# Shaping a minibinder against acyl carrier protein

Our target was acyl carrier protein: MNQTQQPSPSRTDGTDGPAGGHPAGGRPTAGAVTGWVLAFLAELLDVSPDEIDPATPLDELGVDSATVLVMCAGLAAEFGIPVRPRDVLDHFTADAVGEHLSAPLPAGV

Our starting minibinder was: SPSEEKKRRIKRYILEFLSDPEKPFKLPKKLFERRGGKDEEAERKLKKLIEIIEENMKELIEILEEIEKEESN

Predicted structure:
């Protein structure tokens, strides 16, 4: 378990043909990422996204470790970018995740 | 310090995961049933989510080891 490392390039060699449909994975905006996180939390909590303050720390919203893992996977699939647990745990509000993941990331690895 | 509080939160989340490691795999299936995708597309998205979760679980263990080394100092 702890002896495996992430394979660096395994995540996105998808079929990005030039044939029309554009994946959303170029550069997500902060608003798009924050909005996705709010919708995710709203479904988890059974409330409207408008009821969730995007500045509330996620642990006050009942987010646990399983939720962080699912959120990372959902963000990666939605926006076509790698999302790791520290990307959420170190930026622990919907707004902070949005700003972090929307920034051009020259230092990602 | 703020850095220590962040480490404590991260460690708590990792230890919580280790106490119930099946939980993440139950949530993705529930979330997909309402997305309106076709059955084949829904299966493809679910498999991708599972693969990402499995890779991130390995990283959690590495993060825990890093935090524990820093705390023994």
């Amino acid at each position: 378990m702890n002896q495996t490392q992430q394979p660096s390039p395994s995540r996105t060699d998808g079929t990005d043909g030039p044939a029309g449909g554009h994946p959303a994975g170029g550069r997500p905006t902060a608003g798009a990422v924050t909005g996705w996180v709010l919708a995710f939390l709203a479904e988890l909590l059974d409330v409207s996204p408008d009821e969730i303050d995007p500045a509330t720390p996620l642990d006050e919203l009942g987010v646990d470790s399983a939720t962080v893992l699912v959120m990372c996977a959902g963000l990666a699939a939605e926006f076509g970018i790698p999302v790791r647990p520290r990307d959420v745990l170190d930026h622990f509000t919907a707004d902070a995740v949005g700003e972090h993941l929307s920034a051009p990331l020259p230092a990602g690895v | 310090s703020p850095s220590e509080e962040k480490k404590r939160r991260i460690k708590r989340y990792i230890l919580e995961f280790l106490s119930d490691p099946e939980k993440p795999f139950k949530l993705p299936k529930k979330l997909f049933e309402r997305r309106g995708g076709k059955d084949e597309e829904a299966e493809r998205k679910l498999k991708k989510l599972i693969e990402i979760i499995e890779e991130n679980m390995k990283e959690l263990i590495e993060i825990l080891e890093e935090i524990e080394k820093e705390e023994s100092n």

The structures and binding effects you will meet here, however plausible, were all computed rather than measured.

## Around the target's D64 and L69

We began with K23→N, a change that seemed, in the prediction, to hurt badly. In the binder's second helix, K23 had formed a salt bridge with the target's D64 and rested against its A66. With asparagine, the binder could not be placed reliably, perhaps because a short, neutral side chain could supply neither the reach nor the charge. The starting sequence remained our working design.

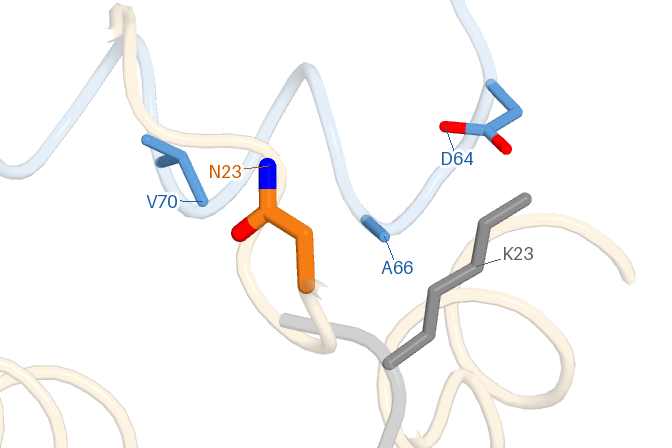
K23→N laid onto the earlier pose, with the old side chain gray, the new one orange and the target's D64, A66 and V70 blue. Throughout, dashed lines are the polar contacts of just the one model drawn; the text follows the consensus of the predictions, so the two can differ.

After I53→V, predicted binding was worse than that of the working design. From the third helix, isoleucine had touched the target's L69, V70 and A73. Valine, one carbon smaller, reached only L69, which suggested that this nonpolar patch needed the extra bulk.

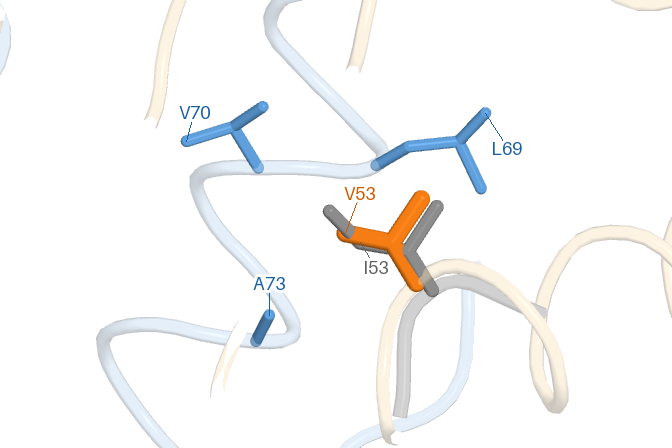
I53→V beside the target's L69, V70 and A73.

Relative to the working design, the mutant with K23→E and E62→R was expected to bind worse. Glutamate still met the target's A66 but lost the salt bridge to its D64, and the binder's E16, L27 and L31 each lost a contact. Position 62 had no lasting partner before or after. Notice that this mutant suffered less than K23→N, so charge alone could not explain position 23.

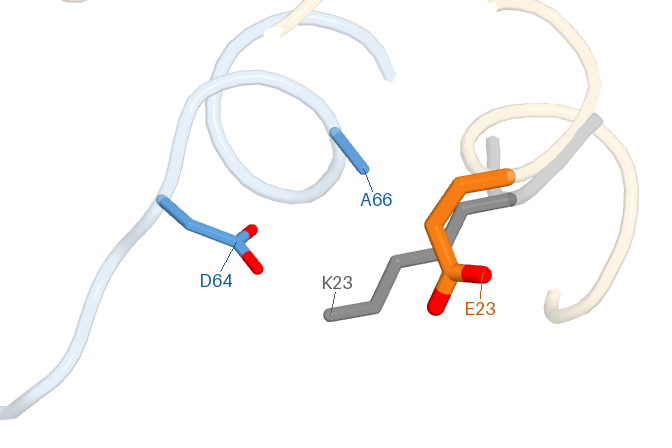
K23→E beside the target's D64 and A66.

For E16→K, the computed verdict was a severely impaired binder. You might have expected a gain, since E16, in the first helix, sat near another acid, the target's D64. But it also hydrogen-bonded to the backbone of the target's S65, whereas lysine only grazed those residues. That bond may have mattered more than the repulsion.

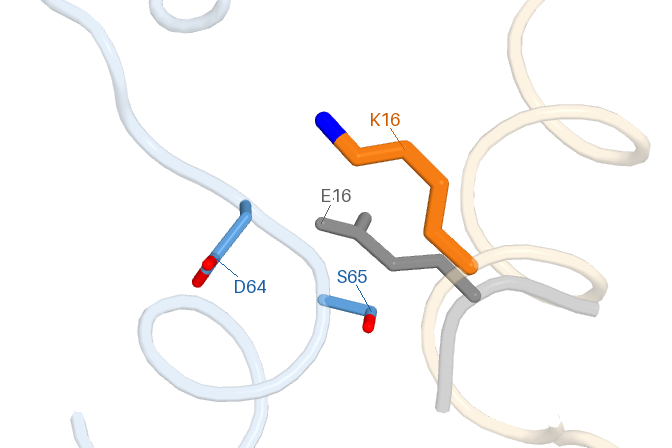
E16→K beside the target's D64 and S65.

Against the target, the form with F17→M and P24→A performed worse than the working design in the prediction. Methionine preserved the backbone hydrogen bond to the target's S65 but gave up the ring's contact with its L69. Alanine, like proline, touched the target's A66 and L69, although the binder's L27 came away from A66. This mutant could not tell us which replacement was responsible.

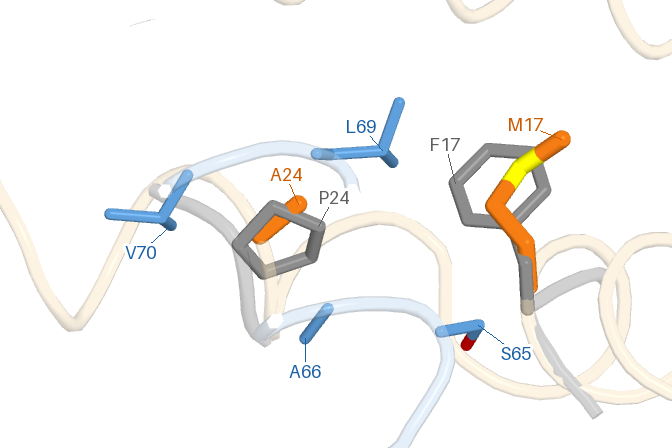
F17→M and P24→A with the target's S65, A66, L69 and V70.

We next assessed I61→Q, and the modelled binder underperformed the working design. Neither side chain made steady contact with the target, yet the binder's nearby E59 lost its salt bridge to the target's R84. Possibly the isoleucine had helped position the third helix from within the binder.

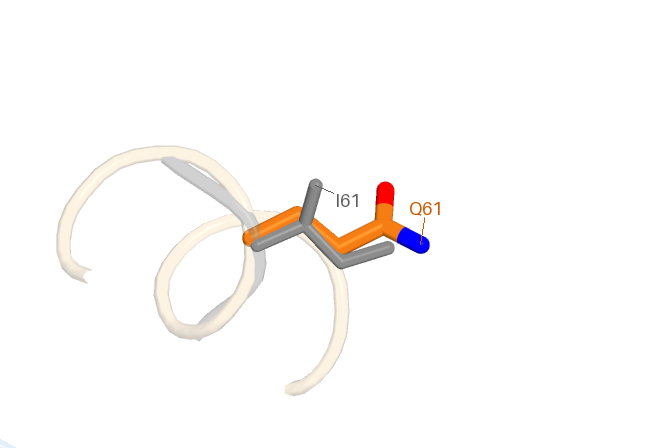
I61→Q, with the old binder laid onto the new pose and no target residue near enough to draw.

The P24→A change on its own seemed to hurt predicted binding. Alanine stayed against the target's A66, but this time both it and the binder's M57 lost the target's L69. New polar contacts from the binder's R34 and E66 apparently did not compensate. Proline's rigid ring may have helped seat the second helix, which would fit both mutants that removed it.

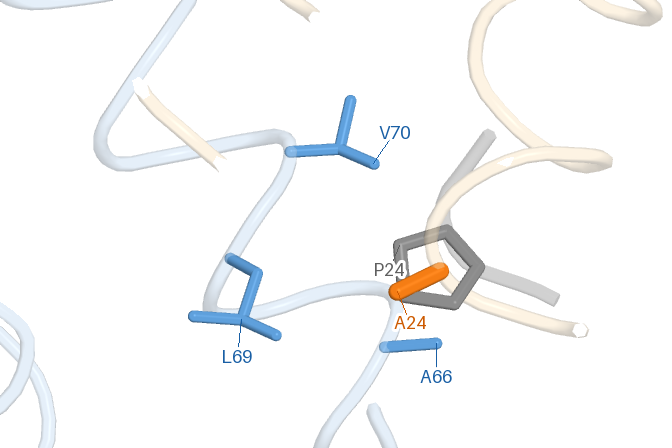
P24→A beside the target's A66, L69 and V70.

After F17→M together with K45→R, computed binding was better than that of the working design. Methionine again kept the backbone bond to the target's S65 and let go of its L69, while position 45 had no stable partner either way. The binder's E16 now nestled against S65, but the contacts explained little, and neither replacement could take sole credit. Both entered the working design.

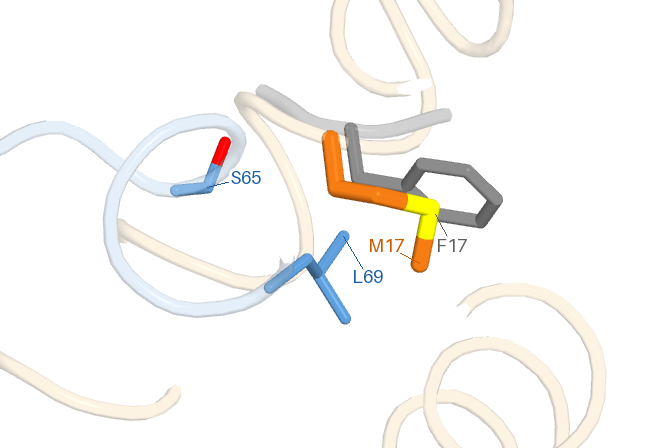
F17→M near the target's S65 and L69, with the old binder laid onto the new pose.

## Along the binder's second and third helices

Relative to this new working design, K23→R with I53→F was predicted to bind far worse. Lysine had paired with the target's D64, and isoleucine had lain against its L69 and A73; now no dependable arrangement emerged. Arginine kept the charge and phenylalanine the nonpolar character, so shape at either position may have been the problem.

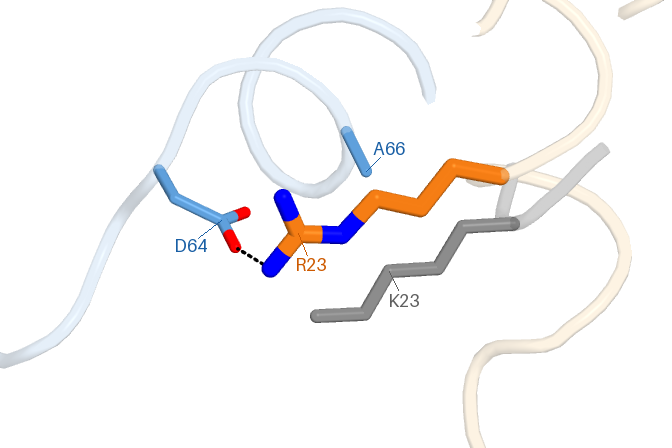
K23→R beside the target's D64 and A66.

For L27→N with N56→E, the predicted verdict was a greatly impaired binder. L27 had no steady contact in the working design, but N56 hydrogen-bonded to the backbone of the target's V83 and leaned on its P85. The mutant had no trustworthy placement. Glutamate cannot donate a hydrogen bond as asparagine can, which offered one explanation, though losing the leucine could also have mattered.

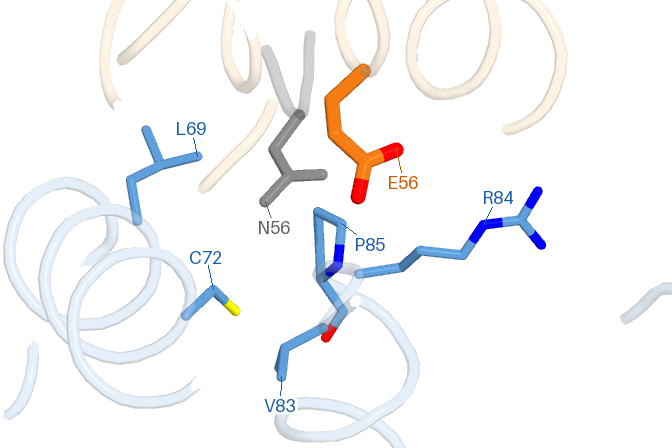
N56→E laid onto the earlier pose, near the target's V83, R84 and P85.

Against the target, the form carrying L49→N and M57→F was computed to perform worse than the working design. Asparagine still met the target's A73, but phenylalanine only brushed its L69, where methionine had fitted. The binder's E16 also lost contacts with the target's S65. A stiff ring may have been a poor substitute for a flexible chain, but the two effects were not separated.

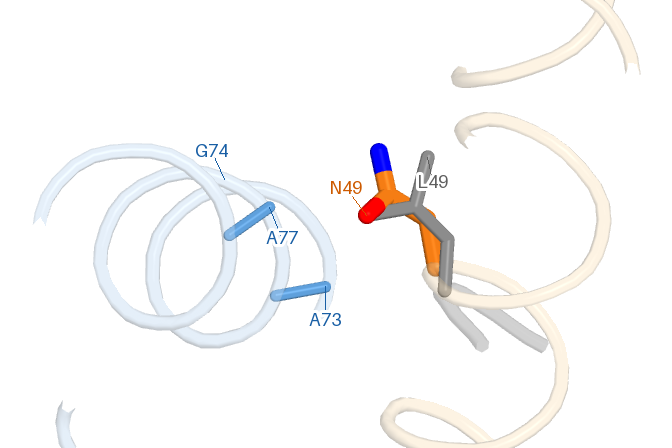
L49→N beside the target's A73, G74 and A77.

When we assessed K23→Y, the modelled binder fell far short of the working design. Tyrosine could not reproduce the salt bridge to the target's D64, and the complex had no convincing arrangement. Taken with the earlier mutants here, this suggested a need for lysine's particular combination of positive charge and slender reach.

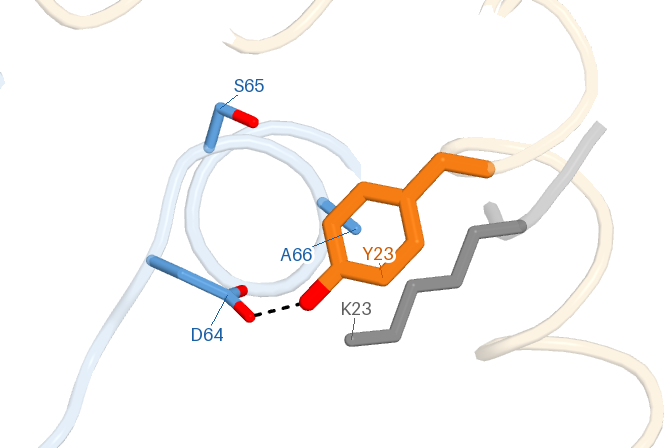
K23→Y beside the target's D64, S65 and A66.

The R34→P change seemed to do great harm to predicted binding. R34 had held no steady target contact, yet the mutant could not be positioned with any certainty. Proline lacks the backbone hydrogen that a helix relies on, so the likely cause was damage to the binder's own second helix.

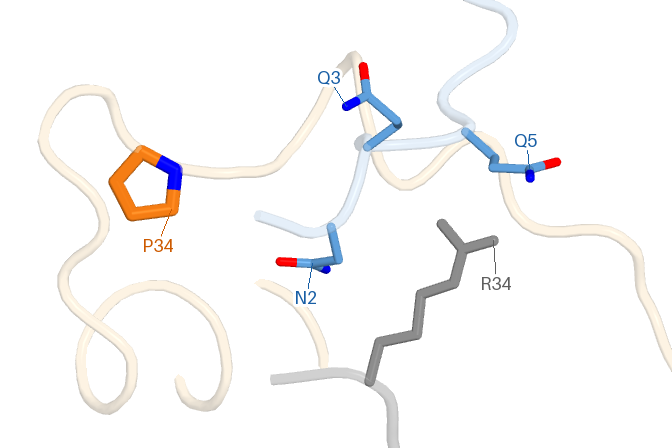
R34→P laid onto the earlier pose, with the target's N2, Q3 and Q5.

## Across the target's helix from L69 to A77

After L49→V, predicted binding was better than that of the working design. Both side chains touched the target's A73, and the gains appeared elsewhere. The binder's R9 and I10 reached the target's L89 and R86, respectively, and the binder's K30 hydrogen-bonded to the backbone of the target's E43. Perhaps valine let the helices settle differently. We carried it forward.

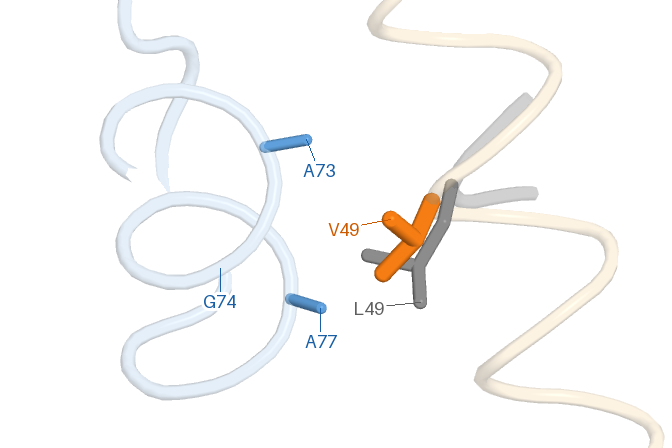
L49→V beside the target's A73, G74 and A77.

Relative to that working design, M57→V was expected to bind far worse. Valine still touched the target's L69, and the binder's P28, R34 and L60 even gained contacts. In the first helix, however, R9 and I10 lost theirs from the previous step, and E16 lost a hydrogen bond to the target's S65. Methionine's long, unbranched chain may have set a fit that neither valine nor phenylalanine could match.

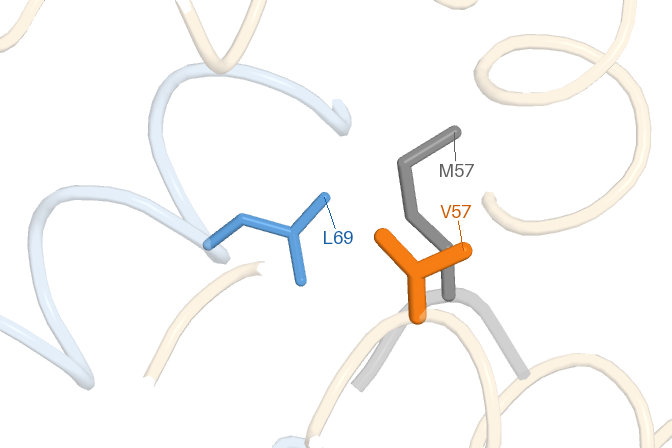
M57→V beside the target's L69.

For P28→N, the computed verdict was an improved binder. Proline had made no lasting contact in the working design, whereas asparagine lay against the target's V70. The binder's M17 and L27 picked up the target's L69 and T67, and the binder's R34 took over from K30 at the backbone of the target's E43. In exchange, the binder's F32 left V70, and R34 lost a salt bridge to the target's E78. Removing this proline may have relaxed the second helix, and N28 joined the working design.

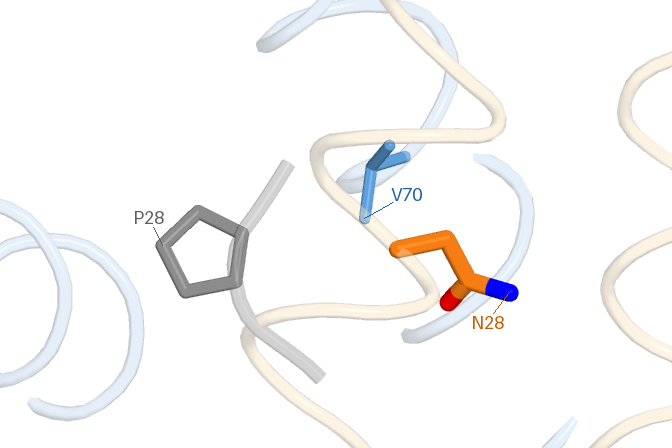
P28→N near the target's V70, with the old binder laid onto the new pose.

Against the target, the form with V49→L and I63→V was predicted to perform about on a par with the working design. Position 49 still touched the target's A73 and position 63 its R86, while the binder's R12 gained a salt bridge to the target's D59. The replacements may have offset each other, or both may have mattered little here. Neither was kept.

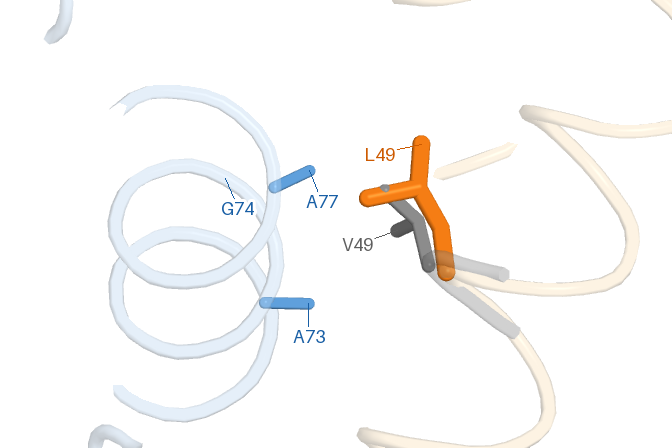
V49→L beside the target's A73, G74 and A77.

We assessed I10→T with V49→E, and the modelled binder outperformed the working design. I10 had rested on the target's R86 and L89, whereas threonine only skimmed its L89 and D90. Glutamate maintained the contact with the target's A73, and the binder's R45 now reached the target's A77. Sitting one helical turn away, E49 might have steadied that arginine, but neither replacement was tested alone. Both were kept.

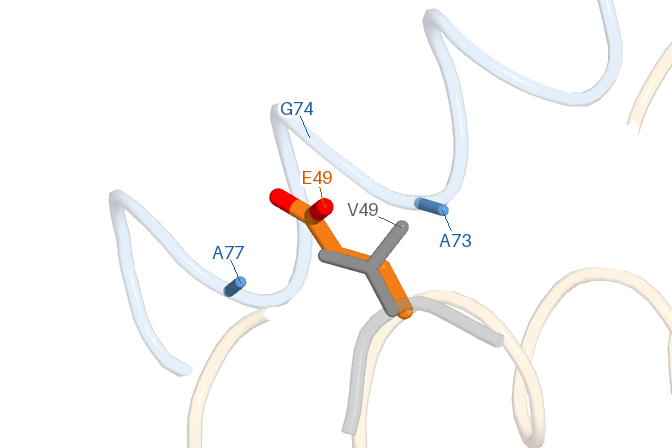
V49→E beside the target's A73, G74 and A77.

## The interface as a whole

That mutant was the best design overall. It differed from the start by I10→T, F17→M, P28→N, K45→R and L49→E, and was predicted to bind far better, with a confidently modelled interface.

Its sequence was: SPSEEKKRRTKRYILEMLSDPEKPFKLNKKLFERRGGKDEEAERRLKKEIEIIEENMKELIEILEEIEKEESN

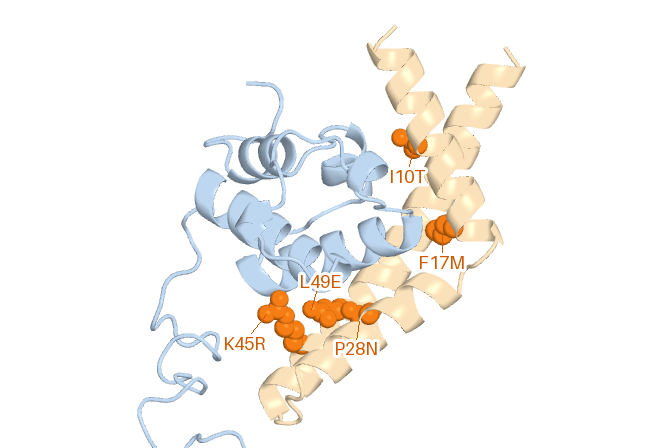
The whole final complex, with the target pale blue, the binder pale orange and the side chains that differ from the start as orange spheres.

So what did this target want? Around its D64 and S65, the predictions favored lysine at binder position 23 for the salt bridge, and glutamate at 16 for hydrogen bonding despite the neighboring acid. The binder's aromatic Y13 spanned the target's V63, V68, L89 and F92, although no mutant tested it.

Over the target's nonpolar A66, L69, V70 and A73, they favored closely fitted binder side chains: proline at 24, isoleucine at 53 and flexible methionine at 57, along with asparagine over proline at 28. Binder position 49 was more permissive, accepting valine or glutamate. Support for T10, M17, R45 and E49 came only from paired replacements, as did the case for keeping N56 and its bond to the target's backbone.

The predictions argued against exchanging the binder's K23, even for arginine in the pairing tried, against reversing the charge at 16, and against trimming 53 or 57 to valine. They also disfavored proline at 34 and glutamine at 61, where residues without steady target contacts may have been holding the binder in shape.